# Computed substitutions in a 93-residue minibinder against an acyl-CoA thioester hydrolase

The target is an acyl-CoA thioester hydrolase from Bacteroidota; the sequence shown may be one domain of it.

Target sequence: MQLTPTQYRVCYADTDQMGVVYYGNYAKLFEIGRGEAFREIGTTYKEMENTGVIMPVIHLEVTYHSSAFYDDLLTIETTIDEFPKTRVTFNHKIYNEKGKLLVTGSVTLCFIDKKRQRPVKMSKMMEQKLREIWND

Starting binder: GAIRALLESPELERRARKPSMKDLVWIQNEIASVFAKLTPEERKATAAEVSRRLAEINKNLEFEQRQLERGFSATLTDREGGRTYTVVRHLVQ

Predicted complex (target, then binder):
Amino acid sequence: MQLTPTQYRVCYADTDQMGVVYYGNYAKLFEIGRGEAFREIGTTYKEMENTGVIMPVIHLEVTYHSSAFYDDLLTIETTIDEFPKTRVTFNHKIYNEKGKLLVTGSVTLCFIDKKRQRPVKMSKMMEQKLREIWND
Amino acid sequence: GAIRALLESPELERRARKPSMKDLVWIQNEIASVFAKLTPEERKATAAEVSRRLAEINKNLEFEQRQLERGFSATLTDREGGRTYTVVRHLVQ
Repeated sequence: MQLTPTQYRVCYADTDQMGVVYYGNYAKLFEIGRGEAFREIGTTYKEMENTGVIMPVIHLEVTYHSSAFYDDLLTIETTIDEFPKTRVTFNHKIYNEKGKLLVTGSVTLCFIDKKRQRPVKMSKMMEQKLREIWND
Repeated sequence: GAIRALLESPELERRARKPSMKDLVWIQNEIASVFAKLTPEERKATAAEVSRRLAEINKNLEFEQRQLERGFSATLTDREGGRTYTVVRHLVQ
């Protein structure tokens, strides 16, 4: 299932002195994509936290294919390939304006009951919202 | 040189003791930056040094490096926190 892509304009703060986006910043770009993905589903990190569920990242993988540069307009694609249970895995692809694939990533988050500090299944509310837009 | 300076730095030691996901990202990206400048043979030897030092600071940290045809992958795992960060770098030759 692919969610609506997010655009991001590379700013000077994202880059080194050569105008190349620093490797460590792509995790932030993935987080931007995830945030917009949750809004499209109909919720937010903040809303879920207010109901007692936190979502720490437990696995992150980043594959660097090509560099992004200052002032590039990036497209961040976010997909969920498998319907979540106690974990959700987002896959990301980042393209420049010419359609070149620059970076790919995989981010796995675990649903944690904040009070008990234990893994839980995705809330029924989130499950219902995701079902409404889910396609195979 | 550069790898020893990183491994002995106060910043690395502070982050490795009880690492957040952001700490794992920082540590791994700093290591990967050094590894990008090494030959495949040097990466293998350096990976052993990194693994020993990280485990010395925190027994729950595991570091593994794999040589790829055109680059490398490196994985940093915190067993206590159940967190893993893998970087794959494709190096142009």

None of these binders was made or assayed; the structures and binding effects alike are computed predictions.

## Y85R

The first design replaced Y85, on the binder's third strand, with arginine, and computed binding went down sharply. The starting design stayed the running best. Its Y85 had rested against target residues L60 and V62, two aliphatic side chains on a target strand. With R85, the model reached no reliable placement of the binder, so no new contacts can be read. A likely reason is that a charged side chain is poorly suited to a greasy patch that had held an aromatic ring.

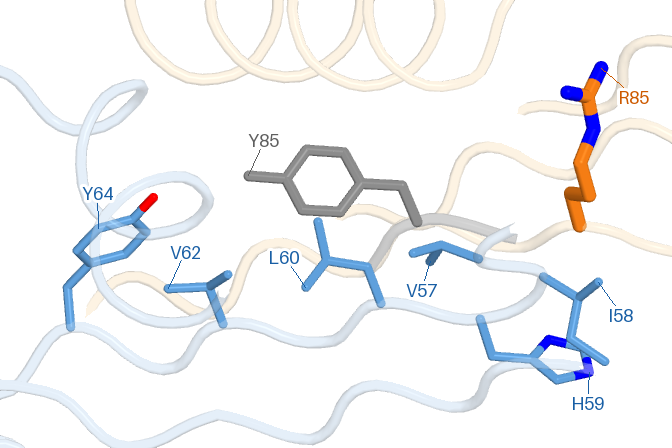
Close-up of Y85R, laid onto the earlier design's pose, with the old side chain gray, the new one orange and target residues V57, I58, H59, L60, V62 and Y64 blue. Each close-up shows one of several predicted models, with close polar atoms joined by dashes; the discussion ignores those that don't recur across predictions.

## R89F and H90K

This design changed two neighbours on strand 3, and computed binding went up by a large margin; both substitutions were carried forward. R89 had hydrogen-bonded to the target's Y23 and lain against Y23 and Y64. F89 kept both tyrosine neighbours without the hydrogen bond. H90 had touched only H65, whereas K90 formed a salt bridge with E61, contacted T63 and paired through its backbone with V62 and Y64.

The binder strand also slid along the target: T86, formerly paired with L60 and V62, now paired with I58 and L60. Aromatic contact at 89 and opposite charges at 90 and E61 plausibly helped, but the pair was tested together, so neither can claim the gain.

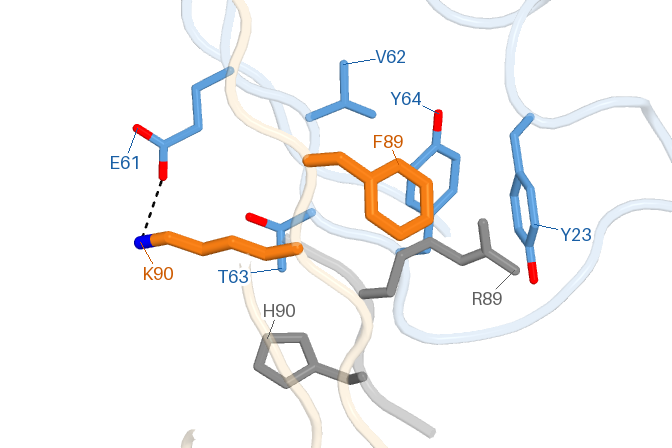
Close-up of R89F and H90K, with the old binder laid onto the new pose and target residues Y23, E61, V62, T63 and Y64 drawn.

## S33M

Putting methionine at S33, on the binder's third helix, was predicted to be harmless, with computed binding about level. The running best was kept. Serine had only grazed the target's Y23; the longer M33 lay firmly against it, and the binder's V92 gained contact with H65. The added contacts brought no clear predicted benefit, and they do not show why.

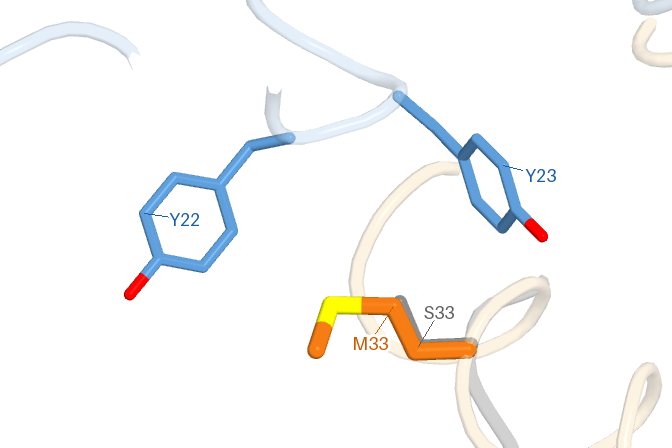
Close-up of S33M, with target residues Y22 and Y23 drawn.

## A36L

Further along the same helix, A36 became leucine, a substitution predicted to be harmful. The running best was unchanged. A36 had made only marginal contact with Y23, while L36 pressed against that ring. Elsewhere, the binder's N29 lost its contact with G24. The extra bulk may have disturbed the helix's fit, which would explain why more contact at Y23 did not pay.

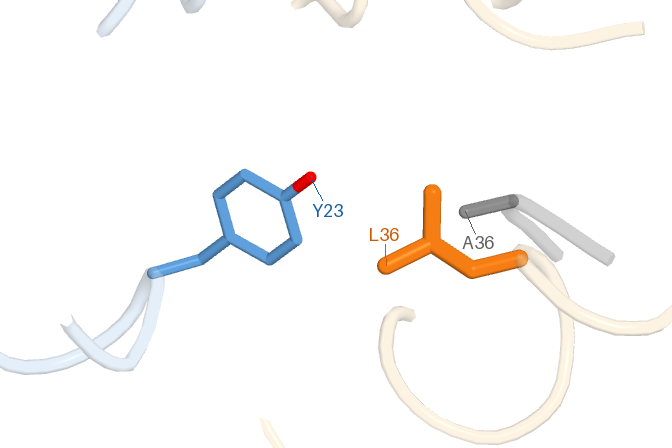
Close-up of A36L, with target residue Y23 drawn.

## R83L and K90D

With leucine at 83 and aspartate at 90, both on strand 3, computed binding went down, and the running best stood. R83 had been near Q117 with little contact; L83 reached I58 instead. At 90, the salt bridge to E61 disappeared, leaving D90 with one backbone partner, Y64.

The strand also returned to its earlier alignment, with T84 again pairing with I58 and L60. Placing a negative charge near the negative E61 is a probable cause, though the leucine's share cannot be separated.

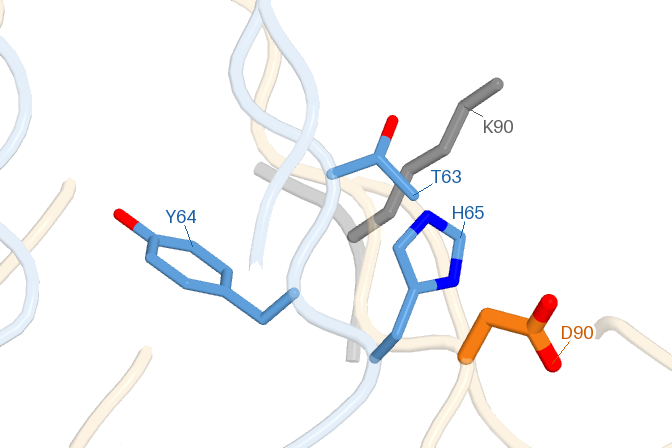
Close-up of K90D, with the old binder laid onto the new pose and target residues T63, Y64 and H65 drawn.

## R83T and K90Q

Threonine at 83 together with glutamine at 90 was also predicted to be harmful, so neither was kept. T83 held no lasting contact with the target, where R83 had at least brushed Q117. Q90 exchanged the salt bridge with E61 for a hydrogen bond and preserved both its contact with T63 and its backbone pairing with V62 and Y64. The lost charge or the shorter residue at 83 could be responsible; this design does not say which.

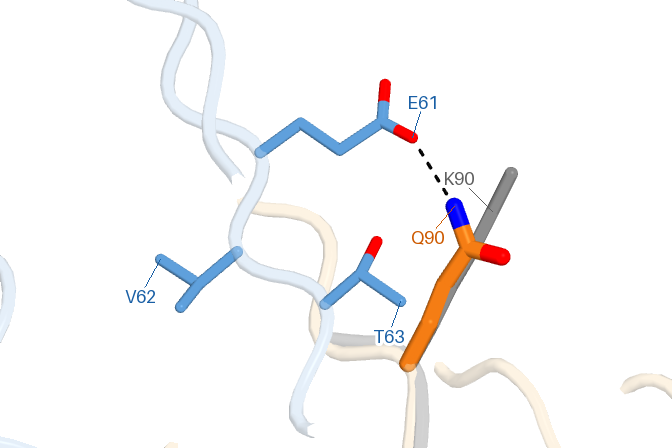
Close-up of K90Q, with target residues E61, V62 and T63 drawn.

## R83K and T86A

The next design set lysine at 83 and alanine at 86, and computed binding barely moved. The running best carried on as before. K83 stayed loosely near Q117, as R83 had. T86 had touched H59 with its side chain; A86 gave that up but retained the backbone hydrogen bonds with I58 and L60. V92 gained contact with H65. The preserved backbone pairing may be why so little changed.

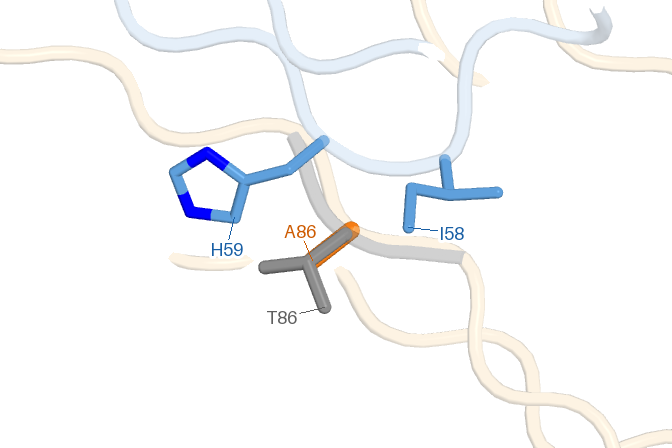
Close-up of T86A, with target residues I58 and H59 drawn.

## R83Q and F89M

Glutamine at 83 and methionine at 89 were together predicted to be harmless, and the running best was retained. Q83 lay against I58. M89 lost F89's contact with Y23 but remained on Y64, while V92 again gained H65. Methionine is also large and nonpolar, which may be why it could stand in for phenylalanine here.

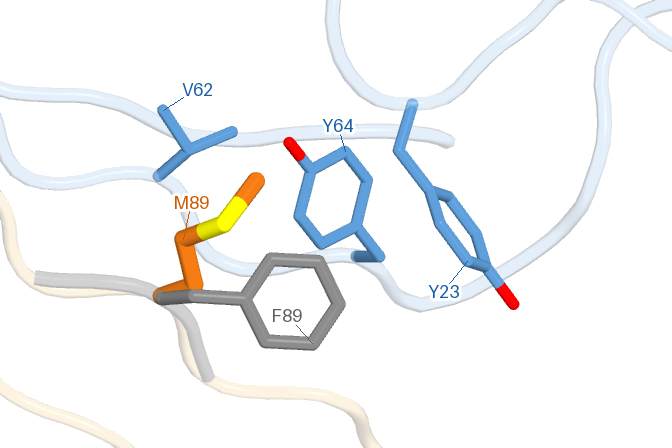
Close-up of F89M, with target residues Y23, V62 and Y64 drawn.

## V88H and F89I

Histidine at 88 and isoleucine at 89 lowered computed binding, and the running best remained in place. H88 repeated the valine's listed contacts: backbone pairing with L60 and V62, and touch with E61. I89 kept Y64 but lost Y23, and Y85 picked up V57. Since M89 had lost Y23 without a predicted penalty, that loss alone is a weak explanation. The contacts do not settle which substitution did the harm.

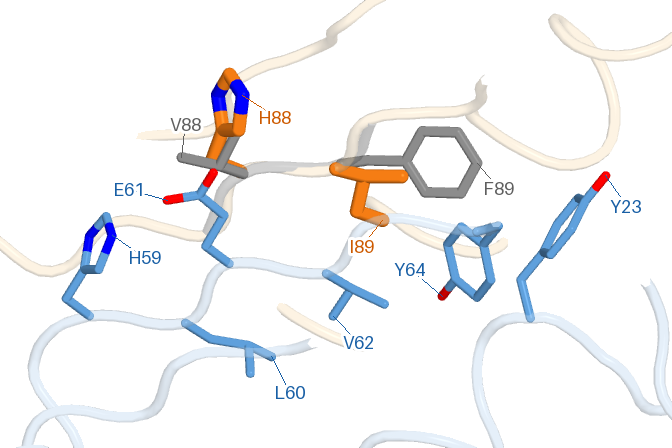
Close-up of V88H and F89I, with target residues Y23, H59, L60, E61, V62 and Y64 drawn.

## N29A

Alanine replaced N29, on helix 3, and computed binding went up, making this the new running best. N29 had contacted the target's Y23 and G24; A29 kept only Y23. Around it, V25 gained contact with A27 and A32 with Y23, while F89 moved from Y23 to V62. A smaller, nonpolar side chain probably let its neighbours settle more closely around this stretch of the target.

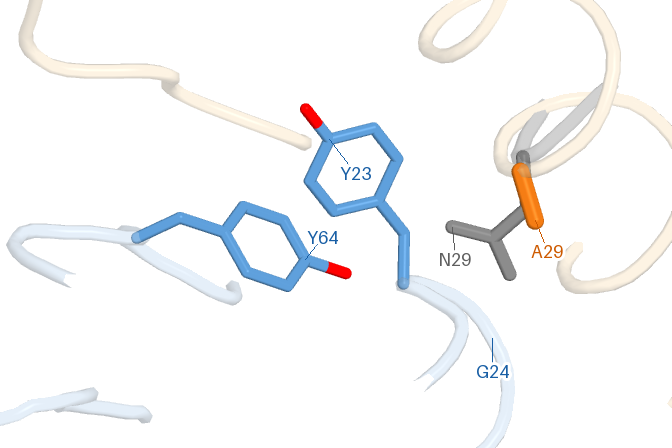
Close-up of N29A, with target residues Y23, G24 and Y64 drawn.

## F89R

Returning arginine to 89, now on the improved helix, was predicted to be harmful. The running best kept its phenylalanine. F89 had sat against V62 and Y64. R89 hydrogen-bonded to the backbone of Y23 and touched Y23 and V62, but lost Y64. A32's contact with Y23 and V92's with H65 also went, while S33 gained Y23. The new hydrogen bond apparently did not repay the loss of nonpolar contact.

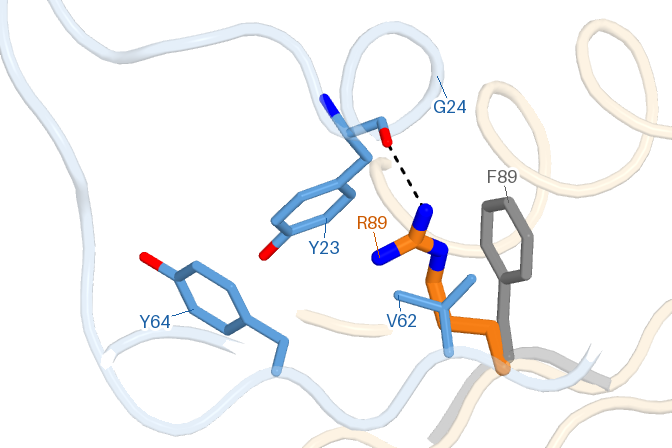
Close-up of F89R, with target residues Y23, G24, V62 and Y64 drawn.

## F89H

Histidine at the same position sent computed binding down sharply, and it was not carried forward. H89 formed a hydrogen bond to Y23 and lay against Y23 and Y64, but lost V62; V87 also let go of L60. Histidine is aromatic yet more polar than phenylalanine, so ring shape alone seems insufficient here.

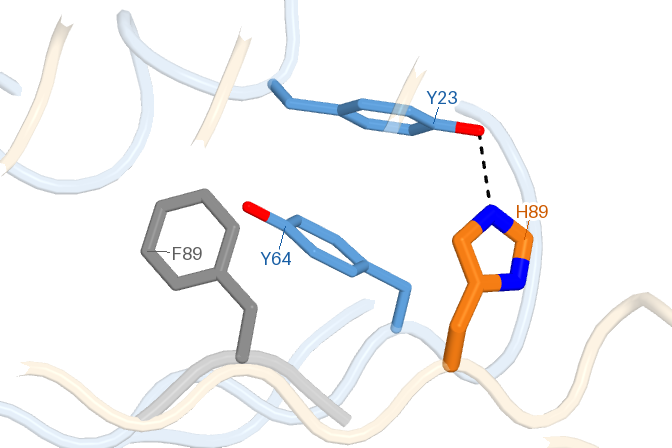
Close-up of F89H, with the old binder laid onto the new pose and target residues Y23 and Y64 drawn.

## K90Q

Glutamine at 90, this time alone, left computed binding about where it was, and the running best kept K90. The salt bridge with E61 gave way to hydrogen bonds with E61 and T63, and the backbone pairing with V62 and Y64 persisted. A neutral polar group thus appears able to replace the positive charge beside E61.

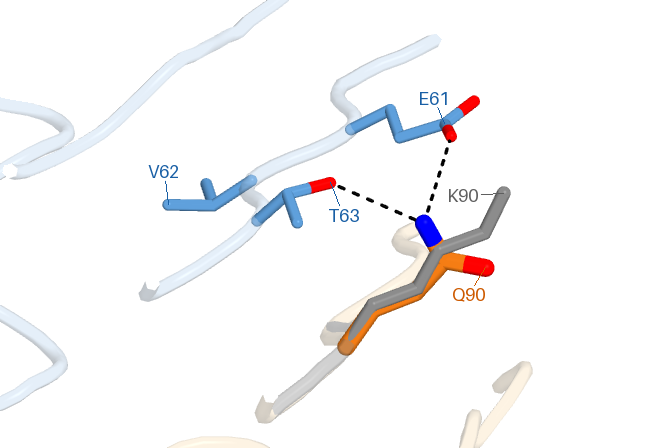
Close-up of K90Q, with target residues E61, V62 and T63 drawn.

## V88T

Swapping V88 for threonine was predicted to be harmless, and the running best did not change. T88 retained the pairing with L60 and V62 and the contact with E61. Nearby, T86 exchanged its packing against H59 for a hydrogen bond, while V25 lost A27 and V87 lost L60. Threonine is close to valine in size, which may account for the small effect.

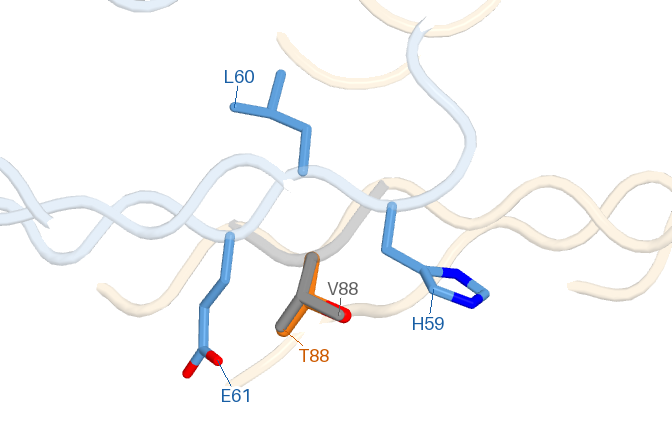
Close-up of V88T, with target residues H59, L60 and E61 drawn.

## M21V and V88L

Valine at 21, on helix 3, and leucine at 88 made computed binding fall steeply, and both were dropped. M21 had covered V57 and I58; the shorter V21 only skimmed V57. L88 kept all of V88's listed contacts. The visible loss is therefore at 21, suggesting that methionine's reach matters, but a hidden cost from L88 cannot be excluded.

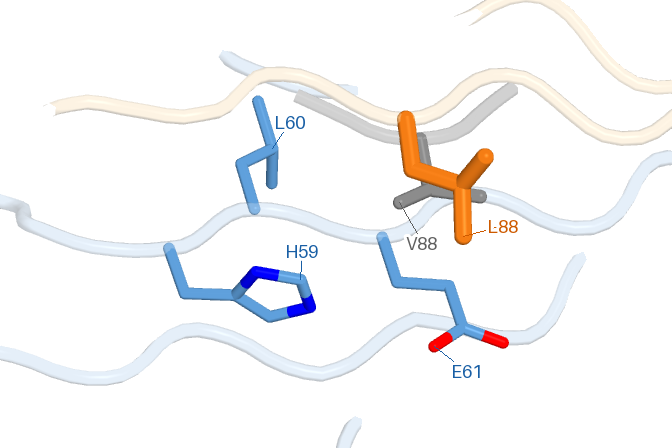
Close-up of V88L, with target residues H59, L60 and E61 drawn.

## E30D and V87L

Aspartate at 30, on helix 3, and leucine at 87, on strand 3, were jointly predicted to be harmful. The running best stayed put. E30 had scarcely met Y22, whereas D30 hydrogen-bonded to it through both backbone and side chain. L87 still rested on L60, but M21 lost I58. That lost nonpolar contact may have outweighed the new hydrogen bonds; which substitution caused it is unclear.

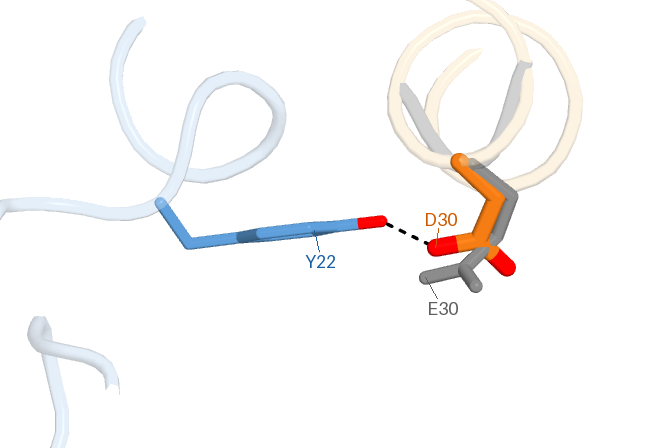
Close-up of E30D, with target residue Y22 drawn.

## R83K and V88A

Lysine at 83 and alanine at 88 reduced computed binding, so the running best was kept. R83 had hydrogen-bonded to the backbone of Q117; K83 held no steady contact. A88 preserved the valine's listed contacts, yet V87 lost L60 and K90 lost its salt bridge with E61, while E30 gained Y22. The smaller alanine may have loosened the strand's fit, but the effects of the two substitutions are not separable.

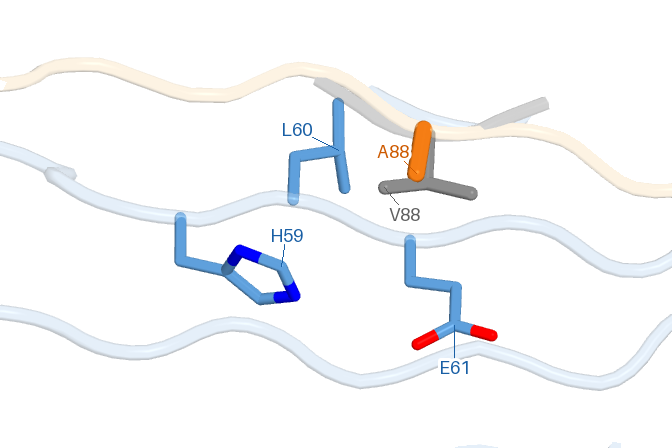
Close-up of V88A, with target residues H59, L60 and E61 drawn.

## The overall best design

The overall best was the N29A design, which also carried R89F and H90K. Its computed binding was far above that of the starting design, and its modelled interface was confident.

Final binder: GAIRALLESPELERRARKPSMKDLVWIQAEIASVFAKLTPEERKATAAEVSRRLAEINKNLEFEQRQLERGFSATLTDREGGRTYTVVFKLVQ

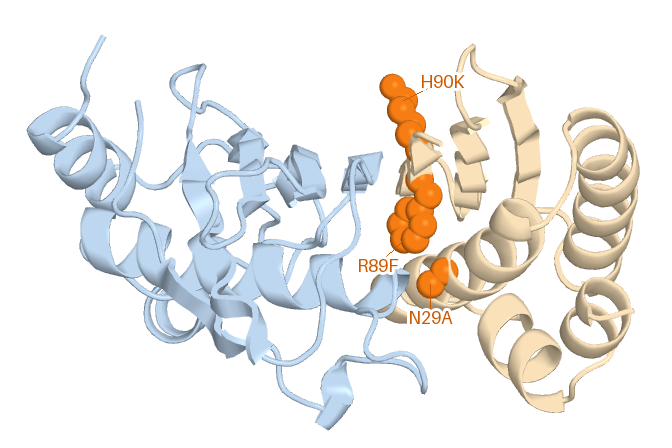
The whole final complex, with the target pale blue, the binder pale orange and the side chains that differ from the start shown as orange spheres.

## What this target wants from a binder

The predictions favor a binder strand paired with target residues 58 to 64, backed by a helix against Y23, G24 and A27. Along the strand, T86, V88 and K90 supply backbone hydrogen bonds. T86 tolerated alanine and V88 tolerated threonine, while histidine, leucine and alanine at 88 appeared only in losing pairs.

Position 89 favors a large nonpolar side chain: phenylalanine served best, methionine was tolerated in a pair, and arginine and histidine were each predicted to be harmful alone. Position 85 favors an aromatic over a positive charge. Position 90 suits lysine or glutamine facing E61; aspartate is best avoided, although its only test was in a pair.

On the helix, a small residue at 29 is favored, and leucine at 36 is not. Methionine at 21 looks worth keeping for its contact with V57 and I58, with the doubt that its replacement was never tested alone. Position 83 remains unresolved, because every substitution there came with another. More broadly, added contacts or hydrogen bonds did not reliably raise computed binding; keeping the strand and helix well seated appears to matter more.